# Reshaping a minibinder for a disks large-associated protein

The target was a disks large-associated protein 4-like sequence from Macrobrachium, possibly a single domain of that protein. Its site was a helical face, with a hydrophobic center and polar edges, together with a neighboring loop.

Target: METRTKEIEQEKDGSLFLRIVEKEVTELRELINTAESDLGTFGDQVSEEVQGKVLAAIGKARLLSSQKIEQFRGLCQQNIDGPKGDEPAIIAADLAGFWDMVSIQVDNVRQLFKEVGDLKNKG

Starting binder: MKEEELKRLKEEYEKAREKFDQKLKNIKDLIKSGKLSEEELDKFEEEFDQLDDNFEYFLVLRKEIEELQ

Predicted structure:
């Protein structure tokens, strides 16, 4: 969505980032499901190297979803709820920085799945 | 005494935040260059682990600053 690229006028808060992250998680889940289905269907027809790349992409996507993205959800919730007890206050700039870090990793995983998909089409 | 500690914490926080920002920029530049071999992916993951540590560190510093103010 093009309007969300004008970040100078509006800082993203935890609620907005939670919606963004849910979309990203859904897309990662679909990529994993497709890759696992492809292994079941075509796994014997591709080299061990290709199988290894597919498994690595799946593993990286799962780890990213279960660790970094869960951590980010927690930060988003802390921003929404405000600080509790000994927790630091989480501000919008913290979320933006952490999301930059996570989104780079998400994009990298997407590229791995694209490369795997290209190998399937050639084999 | 509190003023000296607060100044020290603020300076350390700014330094830690700049370190996070610079490391993140370096990773973005590496990706933009297109130099992603499988061996470099492992180094890349180590850099992200360091970014996590830096992020947690500057949050701790900011919490300490907030408690003194």
């Amino acid at each position: 969505m093009e309007t969300r690229t004008k970040e100078i006028e509006q800082e993203k808060d935890g609620s907005l980032f939670l919606r963004i992250v849910e979309k990203e998680v859904t897309e990662l889940r679909e990529l994993i499901n497709t890759a696992e289905s492809d292994l079941g269907t075509f796994g014997d027809q591709v080299s061990e190297e290709v199988q290894g790349k597919v498994l690595a992409a799946i593993g990286k996507a799962r780890l990213l979803s279960s660790q970094k993205i869960e951590q980010f959800r927690g930060l988003c919730q802390q921003n929404i709820d405000g600080p509790k007890g000994d927790e630091p206050a989480i501000i919008a700039a913290d979320l933006a920085g952490f999301w930059d870090m996570v989104s780079i990793q998400v994009d990298n995983v997407r590229q791995l799945f694209k490369e795997v998909g290209d190998l399937k089409n050639k084999g | 005494m509190k003023e000296e500690e607060l100044k020290r914490l603020k300076e350390e926080y700014e330094k830690a935040r700049e370190k996070f920002d610079q490391k993140l920029k370096n990773i973005k530049d590496l990706i933009k260059s297109g130099k992603l071999s499988e061996e470099e992916l492992d180094k890349f993951e180590e850099e992200f682990d360091q970014l996590d540590d830096n992020f947690e560190y500057f949050l701790v510093l900011r919490k300490e600053i907030e408690e003194l103010q």

All structures and binding outcomes here were predicted by computer, and none was measured in an experiment.

The 69-residue binder met the site with two helices. Each trial made its swaps on the running best, at first the starting design, and was compared with it. Residues belong to the binder unless marked as the target's.

## The helical face and the adjoining loop

Trial 1 combined K28Y, I31Y and F55Y, and was predicted to bind far worse. K28 had formed a salt bridge with target D100, I31 had grazed target I104, and F55 had rested against target L75, D94 and F98. The variant had no reliable pose. Tyrosine removed the charge at 28 and may have pushed a hydroxyl into greasy surroundings at 55.

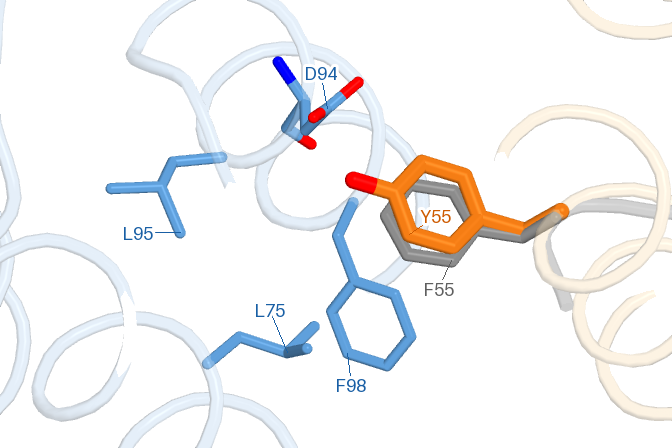
F55Y beside target L75, D94, L95 and F98, with the old side chain gray, the new one orange and target residues blue. Each close-up shows one of several predicted models, with close polar atoms joined by dashes; some don't hold up in repeat predictions, and the text doesn't count them.

With F58L and L59A in trial 2, computed binding fell sharply and the complex became uncertain. F58 had only brushed target D94, but L59 had leaned on P88 and I90 in the target loop. Alanine was probably too short to cover that nonpolar spot.

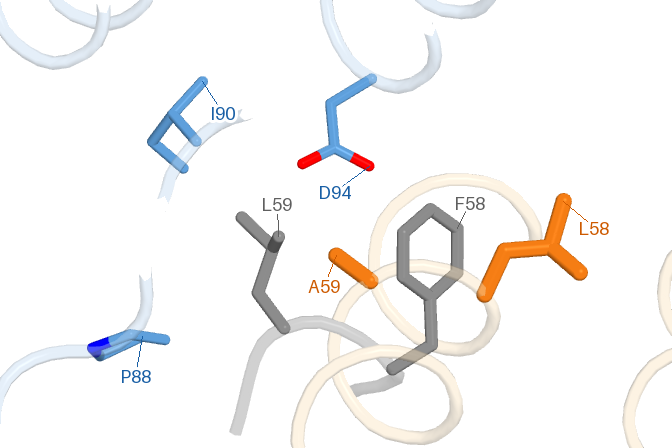
L59A and F58L with target P88, I90 and D94.

Trial 3, I27V with E56I, was predicted to weaken binding greatly. V27 settled against target I104, which I27 had hardly reached, while I56 could not keep the hydrogen bond from E56 to target Q71. Elsewhere, R17 lost its bond to the backbone of target A93 and F48 left target I104. New packing by F20, L36 and F44 evidently did not compensate.

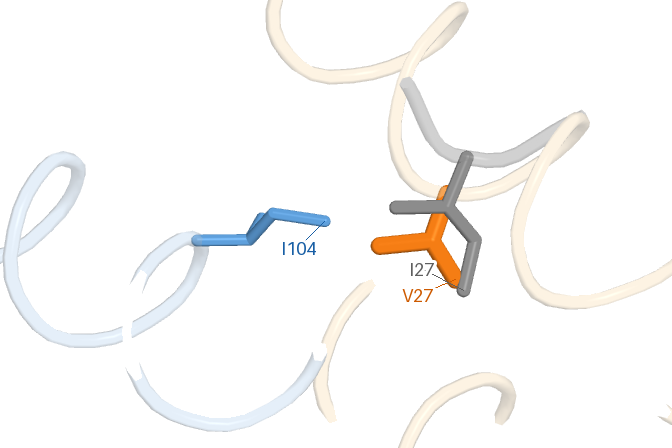
I27V next to target I104.

R17L and K63W made predicted binding much weaker in trial 4, leaving no dependable pose. Leucine could reproduce neither the salt bridge from R17 to target D94 nor its hydrogen bond to target A93. K63 had lain along target D86, E87 and P88, an acidic stretch that plausibly suited lysine better than a bulky, neutral ring.

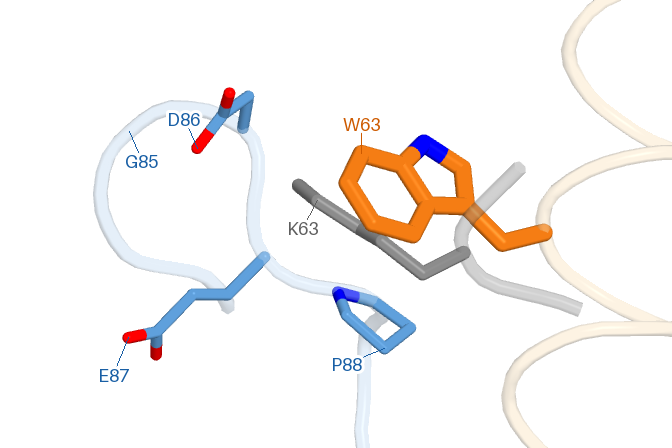
K63W with target G85, D86, E87 and P88.

## Around target M101 and I104

Trial 5 introduced L36M, F48L and F55L, and computed binding dropped steeply. L36 had been marginal, near target N108. F48, however, had covered target M101, I104 and Q105, and F55 the patch around target F98. No pose could be trusted afterward, perhaps because two leucines filled less space than the rings.

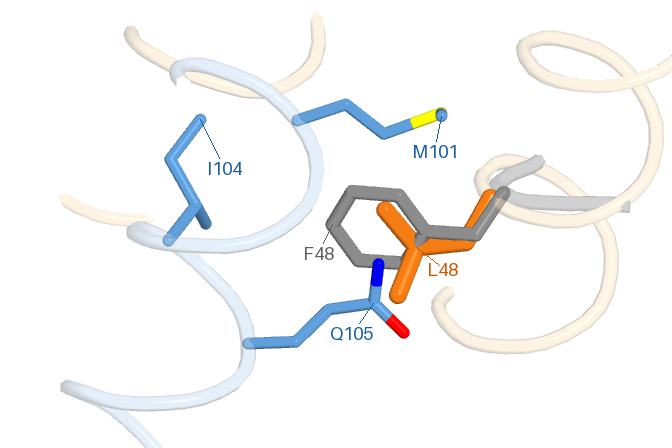
F48L, laid onto the earlier design's pose, with target M101, I104 and Q105.

In trial 6, F44Y and E66L were predicted to weaken binding. Neither F44 nor Y44 held a steady contact, and L66 gave up only a faint touch on target A89. The contacts did not explain the decline.

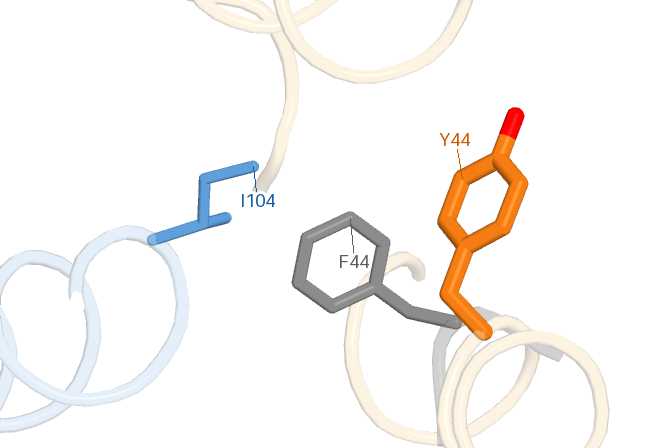
F44Y near target I104.

Trial 7 paired L24F with E56Q and was predicted to bind much worse, with no convincing placement on the target. L24 had fitted against target D100 and M101, where a larger ring may have been crowded. Glutamine could in principle still bond to target Q71, but it lacked the charge of E56, as isoleucine had.

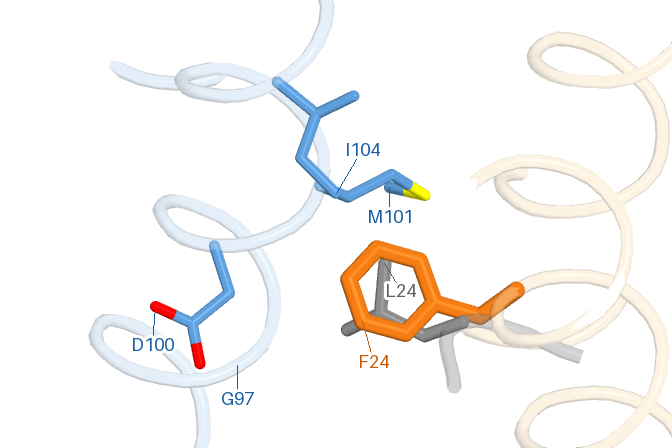
L24F among target G97, D100, M101 and I104.

## Target D94 and the neighboring core

Computed binding went far down in trial 8, which carried R17L, D52S and R62K. R17 and R62 had both paired with target D94, and D52 with target K68. The variant's position was unresolved. Lysine kept a positive charge, so the two neutralizing swaps were the likelier culprits.

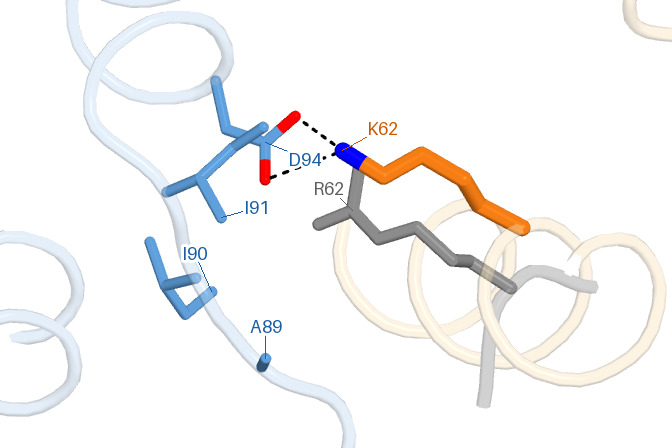
R62K with target A89, I90, I91 and D94.

For F20A, F48T and F58K in trial 9, predicted binding was far weaker and no clear complex emerged. F20 had lain over target G97, whose lack of a side chain leaves room for a ring. Shrinking F20 and F48 together probably hollowed out the core, whereas F58 had offered little direct contact.

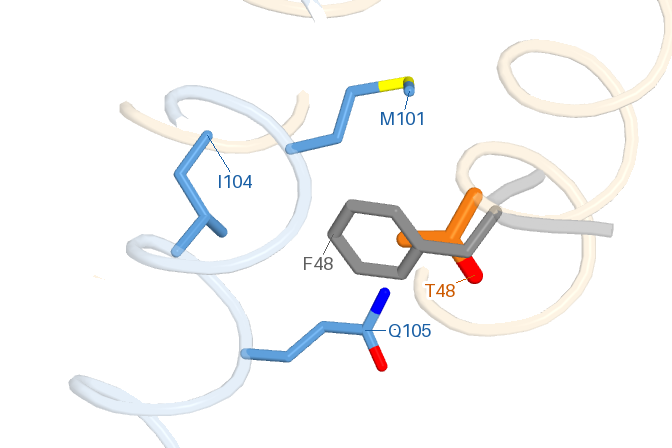
F48T facing target M101, I104 and Q105.

Trial 10 joined L41Q to R62K and was predicted to strengthen binding. L41 had merely skimmed target N108, but Q41 hydrogen-bonded to it, amide to amide. K62 kept the salt bridge to target D94 and the bond to the backbone of target A89, while trading packing on target I91 for P88.

F20 gained contact with target M101, and L24 and I27 with target I104. L24 left target M101, L59 loosened from target I90, and K28 lost its salt bridge. The new polar match was a plausible source of the gain, though neither swap was tested alone. Both were carried forward in the new running best.

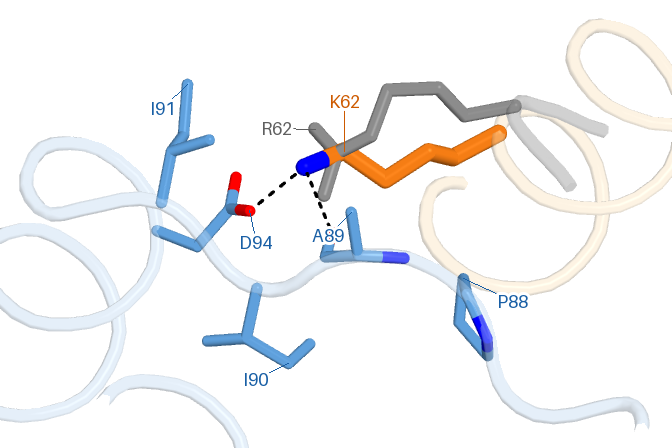
R62K with target P88, A89, I90, I91 and D94.

## The polar edge at target K60, Q105 and N108

Q41N and F44L, in trial 11, were predicted to bind worse. The shorter N41 lost the hydrogen bond to target N108. In the running best, F44 spanned target I104, Q105 and N108, whereas L44 scarcely reached N108. The bond from E45 to target Q105 also disappeared, suggesting that this edge needed side chains with enough reach.

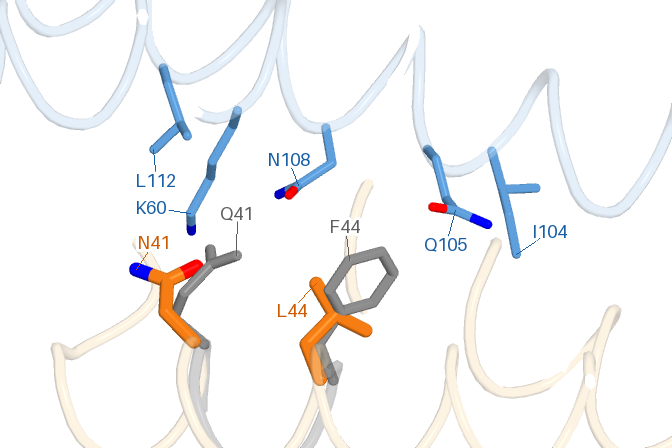
F44L and Q41N with target K60, I104, Q105, N108 and L112.

Trial 12 installed R17W, G34W and E45W, and computed binding went down heavily. W17 lay on target D94 and G97, which R17 by then only brushed, and W34 stayed peripheral. W45 packed against target K60, Q105 and V109 and bonded to target N108, but sacrificed the salt bridge to K60 and the hydrogen bond to Q105. Added surface apparently could not replace that polar pairing.

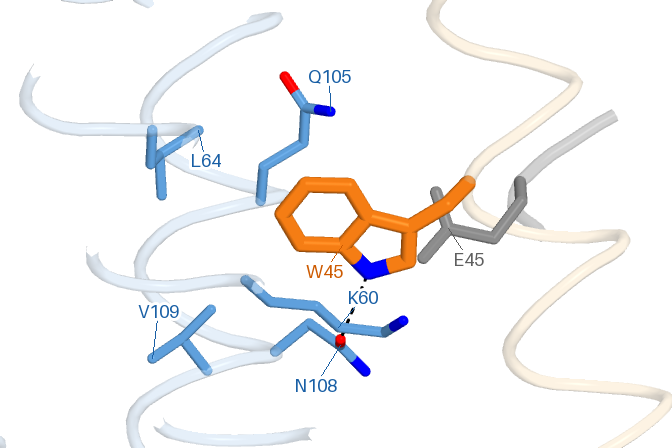
E45W with target K60, L64, Q105, N108 and V109.

E45A and L59A were predicted to weaken binding severely in trial 13, and the pose became unreliable. Alanine at 45 could partner neither target K60 nor Q105. L59 now made only light contact with the target loop, so suspicion fell more on E45, although L59A had also featured in an earlier large decline.

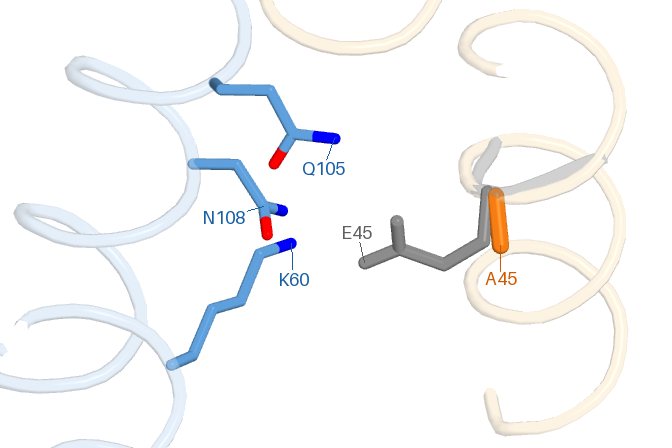
E45A, laid onto the earlier design's pose, with target K60, Q105 and N108.

## The two ends of the interface

Trial 14 brought together K35P, F58K and E66H, and predicted binding was stronger. P35 gave up the packing of K35 on target E115, and K58 made no steady contact. E66 had touched target P88 and bonded to the backbone of target A89. H66 instead lay along target D86, E87 and P88, bonding to the backbone of D86, which K63 no longer packed against.

Removing a negative charge beside this acidic loop may have helped. Neutral leucine had been part of a decline in trial 6, so histidine's ability to hydrogen-bond may also have mattered. At the other end, the backbone of I31 gained a bond to target Q111. Credit could not be divided, and all three swaps entered the running best.

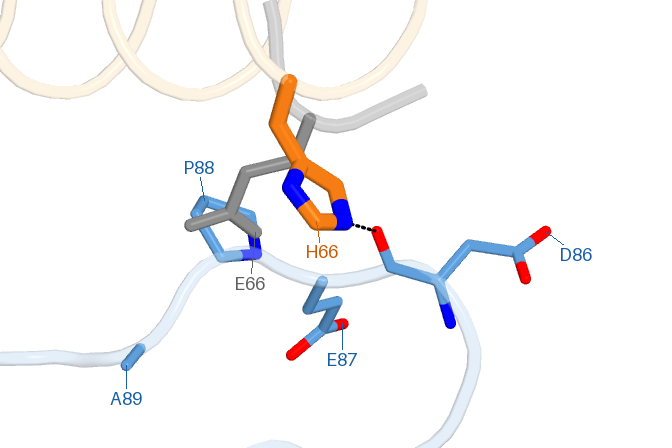
E66H with target D86, E87, P88 and A89.

With I31G, F48M and K62Y, trial 15 was predicted to bind far worse. G31 lost both the packing on target I104 and the bond to target Q111. M48 still reached target M101 and Q105. Y62 kept target P88 but lost the links to target A89 and D94. K58 took over a salt bridge to D94, yet weakening both ends probably outweighed it.

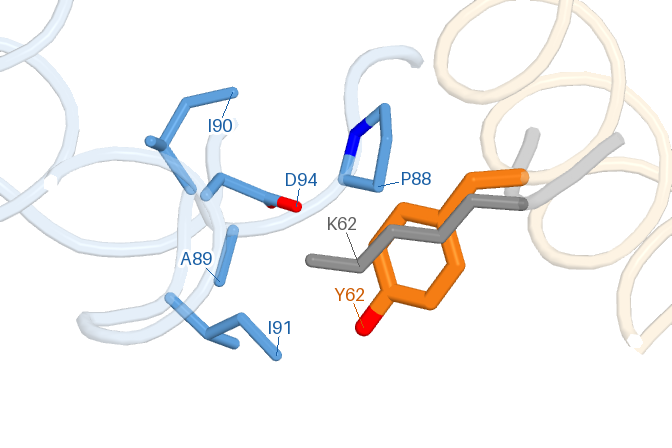
K62Y with target P88, A89, I90, I91 and D94.

Computed binding went down with Y13L and F44A in trial 16. L13 lost only a glancing contact with target D94, while A44 abandoned target I104, Q105 and N108. The hydrogen bonds from I31 and E45 vanished too. As in trial 11, the F44 ring seemed to brace the surrounding contacts.

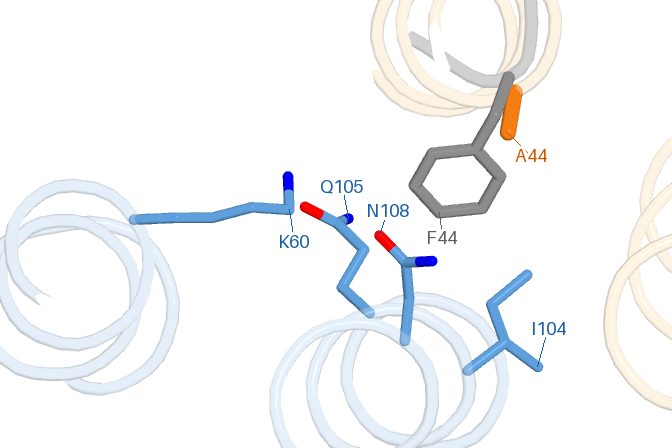
F44A with target K60, I104, Q105 and N108.

## What this target wants from a binder

The best design overall came from trial 14 and carried K35P, L41Q, F58K, R62K and E66H. It was predicted to bind far better than the starting design, with a confidently modelled interface.

Final binder: MKEEELKRLKEEYEKAREKFDQKLKNIKDLIKSGPLSEEEQDKFEEEFDQLDDNFEYKLVLKKEIHELQ

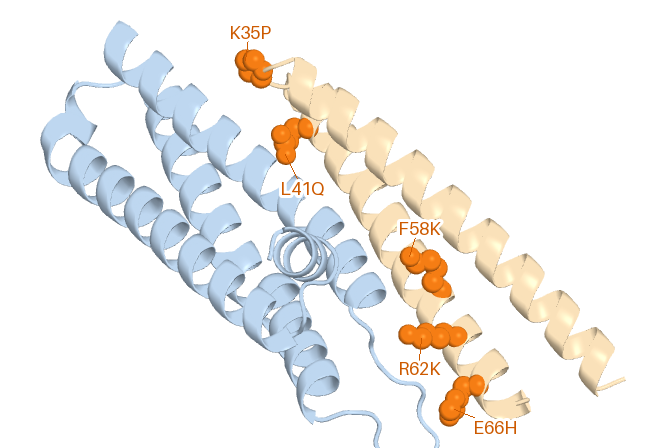
The final complex, with the target pale blue, the binder pale orange and side chains that differ from the start as orange spheres.

The predictions favored a hydrophobic core over target G97, F98, M101 and I104, with phenylalanines at 20, 44, 48 and 55 and aliphatic side chains at 24, 27, 31 and 51. Around it they favored matched polar partners: acids at 45 and 52 for target K60 and K68, and glutamine at 41 for target N108. Near the acidic target loop, they favored a positive side chain at 62 reaching target D94, lysine at 63 and histidine at 66.

Variants that shrank or otherwise replaced the core rings, removed the charges that paired with the target, or added tryptophans at the rim were all predicted to bind worse. Because swaps always came in groups, these preferences remain inferences about each position.